Student: A lone phenylalanine stands out among the arginines of this site on the ribonuclease P protein component from an Anaerolineae bacterium.

The target is: MLDRPLRLRRDADFARVRSLGKQWRHPLLTLAYAPNALDHNRYGFVTTRRLGNAVTRNRAKRLMREIIRLAHSRLQTGLDIVLIARQELIEQPFQIIQAAIHSLLSRAHLWVEGIEPK

The starting design, an 81-residue minibinder, is: MSKVERLKAELRKVRKRLREVDRKLKKVREALKKSSSEEERRELKRIKKELEKETVNLQFEEIEVEMELDKEEARVAAAAR

Backbone model:
């Protein structure tokens, strides 16, 4: 049985990630993260209305969630992580979005087996 | 002016700025493709980094304004019932 990651739900948590966090840009999406005081990660998956109608935006969020669900157990813990879709993500297939998210996670040194020195 | 109208105006302003920064990034990327001067390339890369940072900040601003707009629209709708 696999635990599901918790989602960021509160405006204050989102603002905290913006204020305190580090940010990484990819043509398809932006990643931002900040430490939290928890023993687990929380994830925010964000689209804005200009990216499309509700069906389109919900599909993008669903794809990003599934990619993180598959990667979740390999990520460092204690982080609030926000993924923000860009327009270029909306029509992309799963594998392309997954490669983009993996690239961001690597550049941010968030893998447990990662190469980030202390 | 209502809070909804003010937030919509703010959102339009942020989106306009995003388009402006995206246009500048496109020009910088094209200039980098054509440049052979190391001095020019270094300056263009510096400008590119600044514009990319501004893009991320504007994305966050768009999200925050839109979240506030969503909350205000919901509050107004609830009050109208």
């Amino acid at each position: 049985m696999l635990d599901r990651p918790l989602r960021l739900r509160r405006d204050a948590d989102f603002a905290r990630v913006r204020s305190l966090g580090k940010q990484w840009r990819h043509p398809l999406l932006t990643l931002a993260y900040a430490p939290n005081a928890l023993d687990h990660n929380r994830y925010g998956f964000v689209t804005t209305r200009r990216l499309g109608n509700a069906v389109t935006r919900n599909r993008a969020k669903r794809l990003m969630r599934e990619i993180i669900r598959l990667a979740h157990s390999r990520l460092q813990t204690g982080l609030d992580i926000v993924l923000i879709a860009r327009q270029e993500l909306i029509e992309q297939p799963f594998q392309i979005i997954q490669a983009a998210i993996h690239s961001l996670l690597s550049r941010a040194h968030l893998w447990v087996e990662g190469i980030e020195p202390k | 002016m209502s809070k909804v109208e003010r937030l919509k105006a703010e959102l339009r302003k942020v989106r306009k700025r995003l388009r402006e920064v995206d246009r500048k990034l496109k020009k910088v990327r094209e200039a980098l493709k054509k440049s052979s001067s190391e001095e020019e390339r270094r300056e263009l890369k510096r400008i590119k980094k600044e514009l990319e940072k501004e893009t991320v900040n504007l994305q966050f601003e768009e999200i925050e304004v839109e979240m506030e707009l969503d909350k205000e629209e919901a509050r107004v709708a609830a009050a109208a019932r």

How are mutations to the binder judged?

Tutor: Each candidate is made from the incumbent, the best design so far, and compared with it. The structures and the changes in binding are all computed, not measured. The binder has two helices, and the second makes most of the starting contacts.

Student: Binder Phe60 rests against target Phe14, Arg18, Ala32 and Ile84, while Leu25, Glu61 and Leu69 graze target Arg25, Arg18 and Arg49, respectively. What do L25E, F60L, E61Q and L69G do to affinity?

Tutor: They greatly reduce predicted affinity. Glu25 pairs with target Arg25 and Gln61 meets Arg18, but Leu60 reaches only Arg18 and Ile84, Gly69 loses contact, and binder Glu73 loses its salt bridge to Arg49. Removing the ring and putting glycine in a helix are both plausible costs.

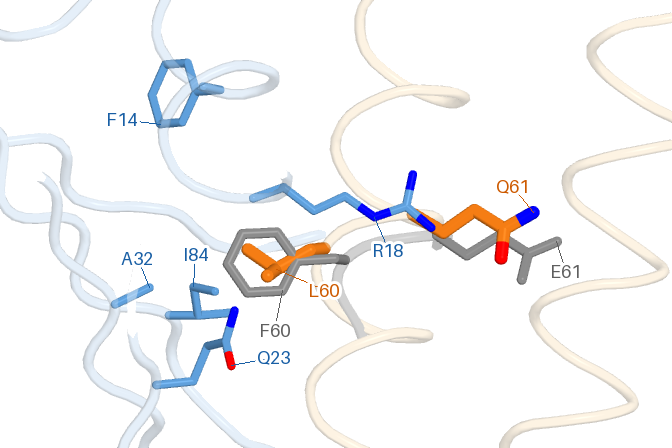
F60L and E61Q near target Phe14, Arg18, Ala32 and Ile84, with old side chains gray, new ones orange and target residues blue. Dashes in these pictures mark polar contacts in a single prediction; the text follows the consensus of the predictions, so the two can differ.

Student: Binder Leu18 brushes target Arg50, Ile63 sits against Phe14, Val46 and Ile84, Glu66 hydrogen-bonds to the Arg49 backbone, and Lys71 pairs with Asp11. Is the target bound less tightly after L18V, I63E, E66I and K71L?

Tutor: Yes, far less tightly, by prediction. No reliable bound arrangement emerges, so the new contacts are unknown. Placing a charge on a hydrophobic patch and removing a hydrogen-bond acceptor could both hurt.

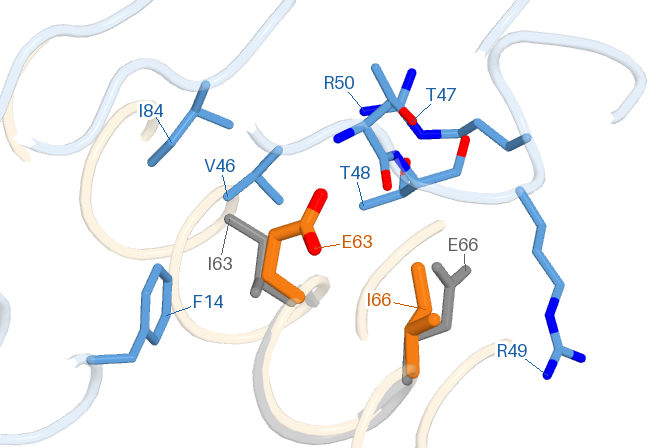
I63E and E66I laid onto the earlier design's pose, near target Phe14, Val46, Arg49 and Ile84.

Student: Binder Leu25 only skims target Arg25, and Thr55 skims Arg25 and Arg86. Is the candidate with L25I and T55F expected to keep, gain or lose binding?

Tutor: It is likely to gain binding, and becomes the incumbent. Phe55 lies against target Arg25, Ile25 stays marginal, and binder Phe60 also reaches target Val82. An aromatic ring suits arginine's flat, charged end, which may explain the gain, though neither mutation is tested alone.

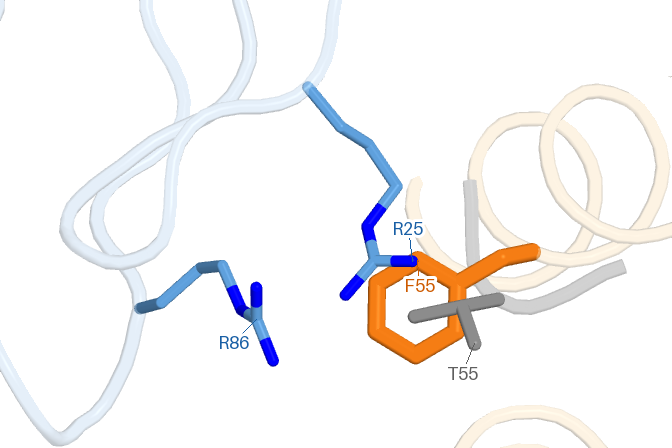
T55F beside target Arg25 and Arg86.

Student: Binder Phe55 now leans on target Arg25, while Gln59 hydrogen-bonds to Thr30 and touches Ile84. Tell me whether the candidate with F55Y and Q59D gains or loses affinity.

Tutor: It loses predicted affinity. Tyr55 adds a hydrogen bond to target Arg86, and Asp59 keeps both of glutamine's contacts, so the contacts do not explain the loss.

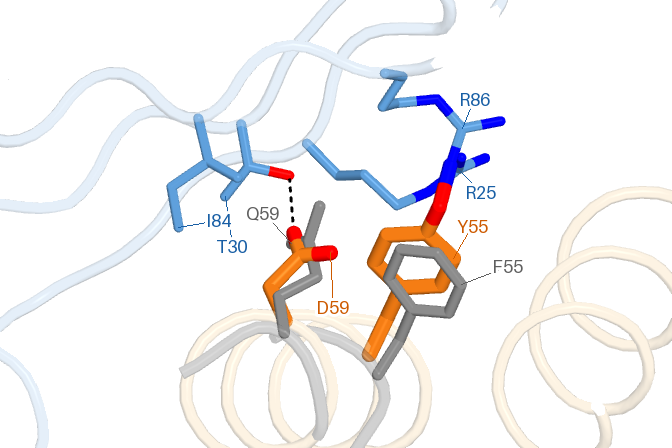
Q59D and F55Y with target Arg25, Thr30, Ile84 and Arg86.

Student: Binder Glu52 touches target Arg25, and Ile63 covers Val46 and Ile84. What's the likely effect of E52H and I63N?

Tutor: Likely a loss in binding. His52 hydrogen-bonds to target Arg25, but Asn63 retains only Val46. A polar amide probably covers this hydrophobic patch poorly, although His52 may share the blame.

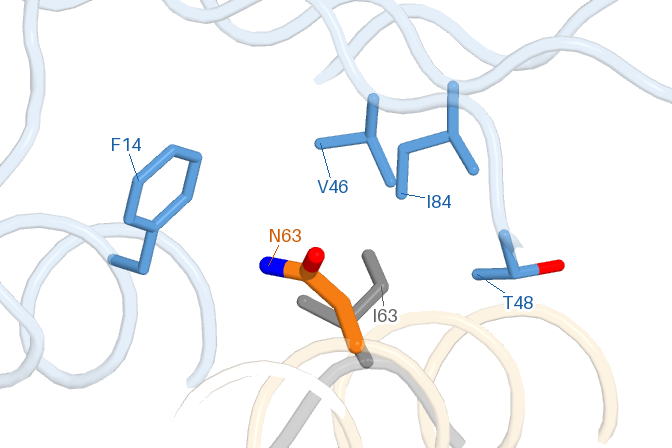
I63N near target Phe14, Val46, Thr48 and Ile84.

Student: With binder Glu52 still against target Arg25, and Met67 against Asp11 and Phe14, in which direction do E52D and M67H push binding?

Tutor: Upward, in the prediction, and both carry forward. Asp52 forms a salt bridge with target Arg25, His67 hydrogen-bonds to Asp11, and binder Ile25 settles against Arg25. A closer fit around that arginine may help, but the two mutations' shares are unresolved.

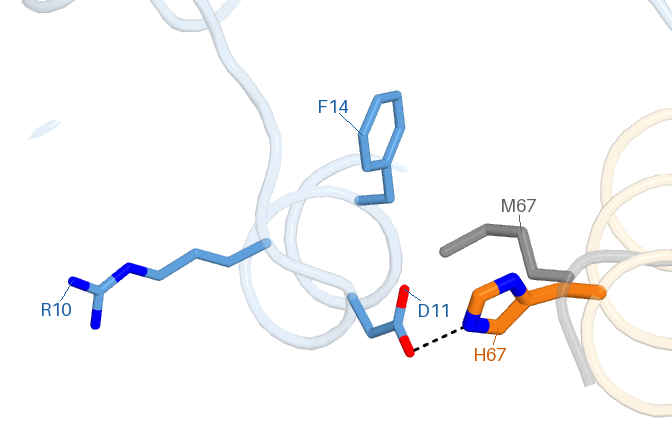
M67H beside target Arg10, Asp11 and Phe14.

Student: Binder Phe60 contacts target Arg18, Ala32 and Ile84, and Glu66 holds Thr48 and the Arg49 backbone. What do F60Q and E66N do to affinity?

Tutor: They sharply reduce predicted affinity, leaving no trustworthy placement of the binder. Presumably glutamine cannot replace the ring's hydrophobic bulk, or the shorter, neutral asparagine cannot replace glutamate, or both.

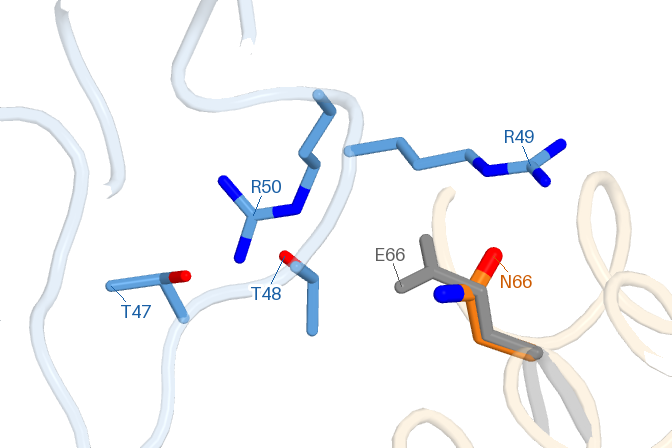
E66N laid onto the earlier design's pose, near target Thr48, Arg49 and Arg50.

Student: Binder Asp52 pairs with target Arg25, and Phe55 touches Arg25 and Arg86. Target Arg18 has a hydrogen bond with Asn57 and a salt bridge with Glu64. Is the target bound less tightly after D52T, F55M, N57K and E64Q?

Tutor: Yes, predicted binding is much weaker. Thr52 and Gln64 keep their partners without the salt bridges, Met55 makes only glancing contact, and Lys57 has no stable partner. Removing two acids and adding a base probably suits this arginine-rich surface badly.

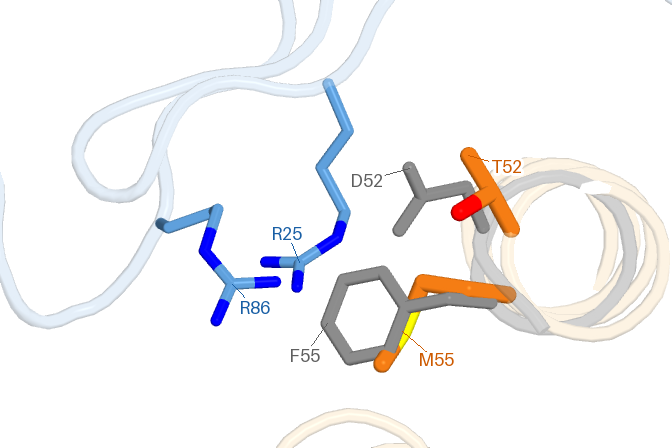
F55M and D52T with target Arg25 and Arg86.

Student: Binder Arg15 presses on target Arg50 despite their like charges, and Leu18 grazes it. Ile25 touches target Arg25, and Glu66 bonds to the Arg49 backbone. Should R15G, L18M, I25L and E66F keep, gain or lose binding?

Tutor: They are likely to lose it. Phe66 lies along target Thr48, Arg49 and Arg50 but cannot accept the backbone hydrogen bond. Gly15, Met18 and Leu25 make little or no contact. The missing bond and thinner packing may both matter.

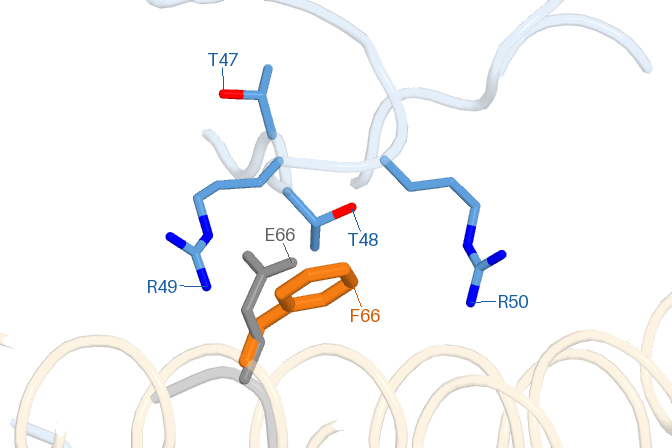
E66F beside target Thr48, Arg49 and Arg50.

Student: Binder Arg15 remains beside target Arg50, Glu40 has no stable partner, Gln59 contacts Thr30 and Ile84, and Glu61 pairs with Arg18. Tell me whether R15W, E40K, Q59E and E61D gain or lose affinity.

Tutor: They gain predicted affinity, giving a new incumbent. Trp15 rests on target Arg50 without the repulsion, while Glu59 keeps its contacts and adds a salt bridge to Arg86. Asp61 still pairs with Arg18, Lys40 stays out of contact, and binder Leu69 now meets target Arg49. Better charge matching is a reasonable inference, without crediting any single mutation.

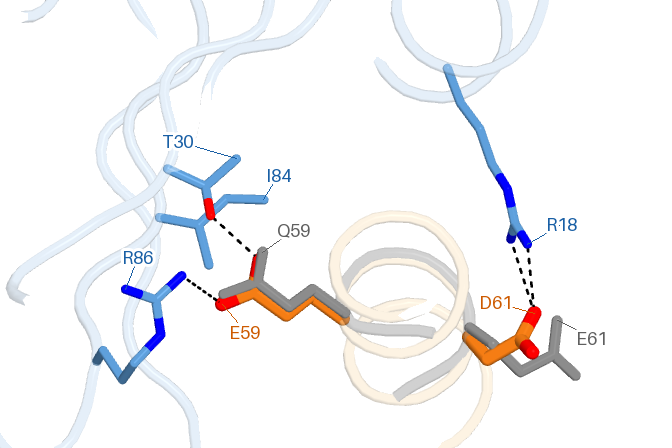
Q59E and E61D with target Arg18, Thr30, Ile84 and Arg86.

Student: So binder Glu59 engages target Thr30, Ile84 and Arg86, Asp61 holds Arg18, and Glu66 and Leu69 meet Arg49. What's the likely effect of E59F, D61N, E66M and L69I?

Tutor: Likely a large loss in binding. The modelled complex is too uncertain to read contacts from, but stripping three acids that face arginines is a plausible cause.

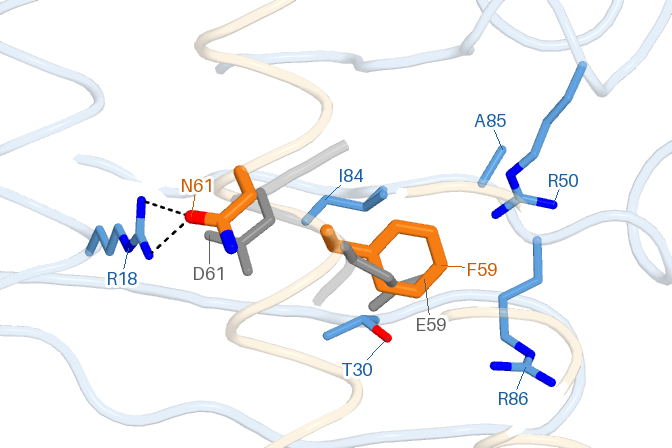
E59F and D61N laid onto the earlier design's pose, near target Arg18, Thr30, Ile84 and Arg86.

Student: Alongside those Glu59 contacts, binder Trp15 touches target Arg50, Val56 touches Gln23 and Thr30, and Asp70 pairs with Arg49. In which direction do W15E, V56Y, E59Y and D70Y push binding?

Tutor: Steeply downward, as computed. Tyr56 keeps valine's partners, but Tyr59 trades target Thr30 and Arg86 for a hydrogen bond to the Ala85 backbone. Glu15 hardly reaches Arg50, and Tyr70 loses contact. Two lost salt bridges and added bulk probably outweigh the new bond.

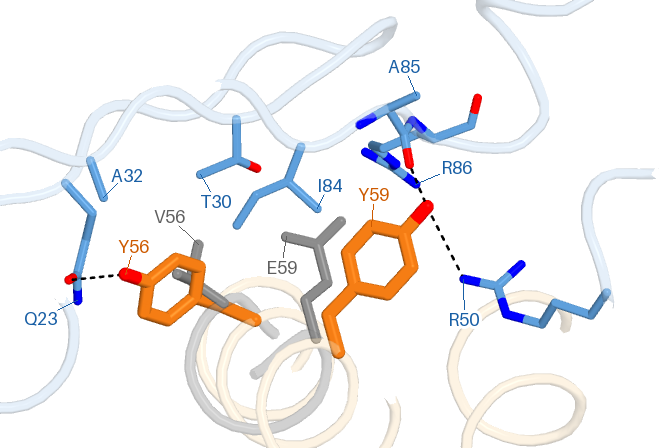
E59Y and V56Y near target Gln23, Thr30, Ala85 and Arg86.

Student: Binder Asn57 hydrogen-bonds to target Arg18, and His67 to Asp11. What do N57S and H67F do to affinity?

Tutor: They leave predicted affinity about the same, so the incumbent stays. Ser57 preserves the bonds to target Arg18. Phe67 gives up its hydrogen bond but rests on Asp11 and Phe14, perhaps an even trade.

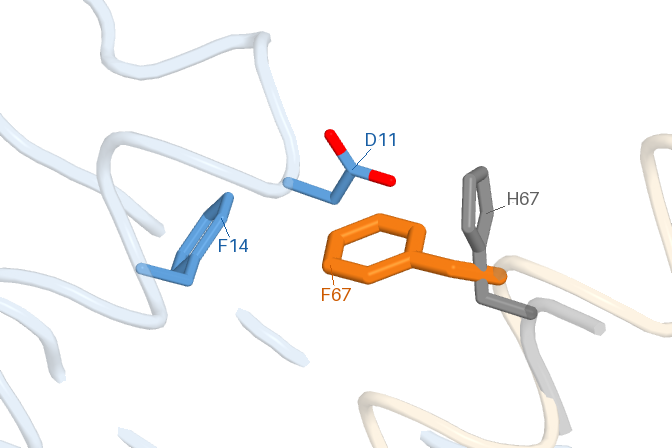
H67F beside target Asp11 and Phe14.

Student: Binder Glu38 has no lasting target contact, and Asn57 bonds to target Arg18. Is the target bound less tightly after E38R and N57S?

Tutor: No, about equally tightly in the prediction, and neither is kept. Binder Arg38 also finds no partner, and Ser57 again bonds to target Arg18, suggesting that a hydroxyl can stand in for the amide.

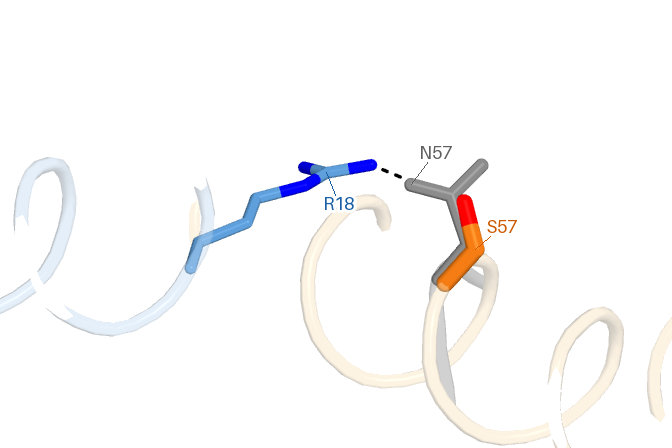
N57S beside target Arg18.

Student: Binder Arg6 has no stable partner on the target, while His67 bonds to target Asp11. Should R6K and H67F keep, gain or lose binding?

Tutor: They are likely to keep it, and the incumbent stands. Lys6 stays out of contact, and Phe67 again meets target Asp11 and Phe14. Binder Lys71 pairs with Asp11 while binder Glu68 brings a like charge near it, effects that may cancel.

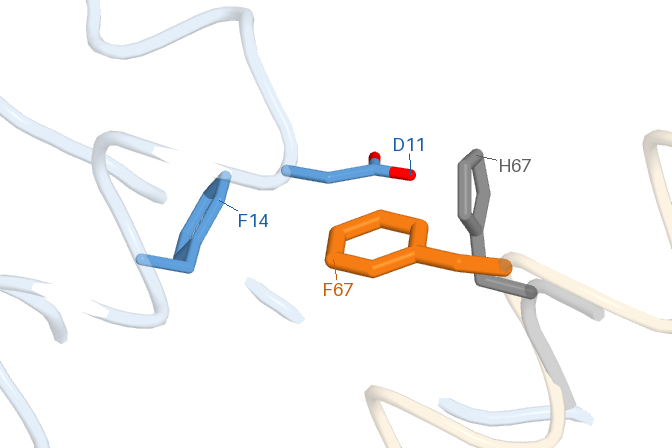
H67F with target Asp11 and Phe14.

Student: His67 still bonds to target Asp11, and Arg81, at the binder's end, makes no regular contact. Tell me whether H67F and R81Q gain or lose affinity.

Tutor: Neither; predicted affinity is essentially unchanged, and they are not adopted. Gln81 remains free, and Phe67 repeats its contacts with target Asp11 and Phe14. Histidine's hydrogen bond appears replaceable by packing.

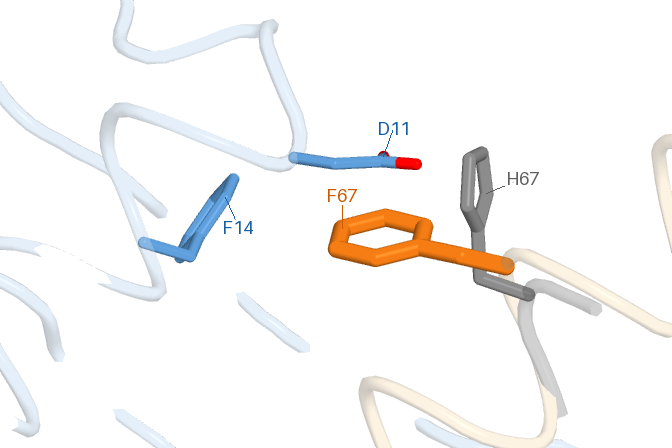
H67F near target Asp11 and Phe14.

Student: Which design is best overall?

Tutor: The incumbent carrying R15W, L25I, E40K, E52D, T55F, Q59E, E61D and M67H. It is predicted to bind far better than the start, with a confidently modelled interface.

Its sequence is: MSKVERLKAELRKVWKRLREVDRKIKKVREALKKSSSEEKRRELKRIKKELDKEFVNLEFDEIEVEHELDKEEARVAAAAR

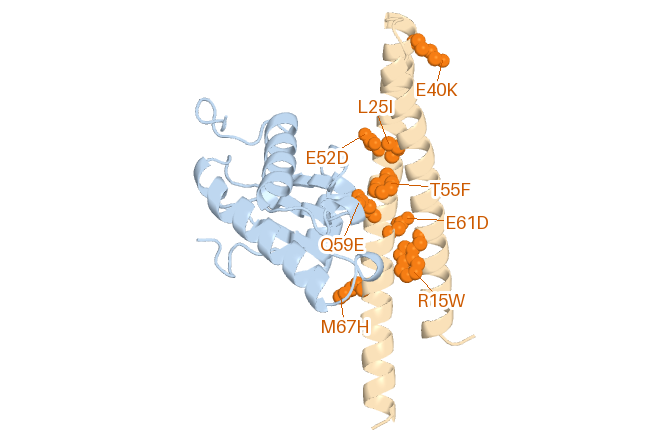
The whole final complex, with the target pale blue, the binder pale orange and side chains that differ from the start as orange spheres.

Student: What does this target want from a binder?

Tutor: The predictions favor a hydrophobic center ringed by acids, mostly on the second helix. Binder Phe60 and Ile63 cover the target's strand residues Ala32, Val46 and Ile84. Around them, binder Asp52 pairs with target Arg25, Glu59 with Arg86, Asp61 and Glu64 with Arg18, Glu62 with Arg50, and Asp70 and Glu73 with Arg49, whose backbone bonds to Glu66. Aromatic rings at binder positions 15 and 55 lie against arginines. Position 57 accepts asparagine or serine, and 67 histidine or phenylalanine.

The predictions disfavor shrinking Phe60, making position 63 polar, replacing Glu66, putting a ring at 59, or removing acids that face arginines. Those mutations all come in combinations, so each warning is an inference about its position.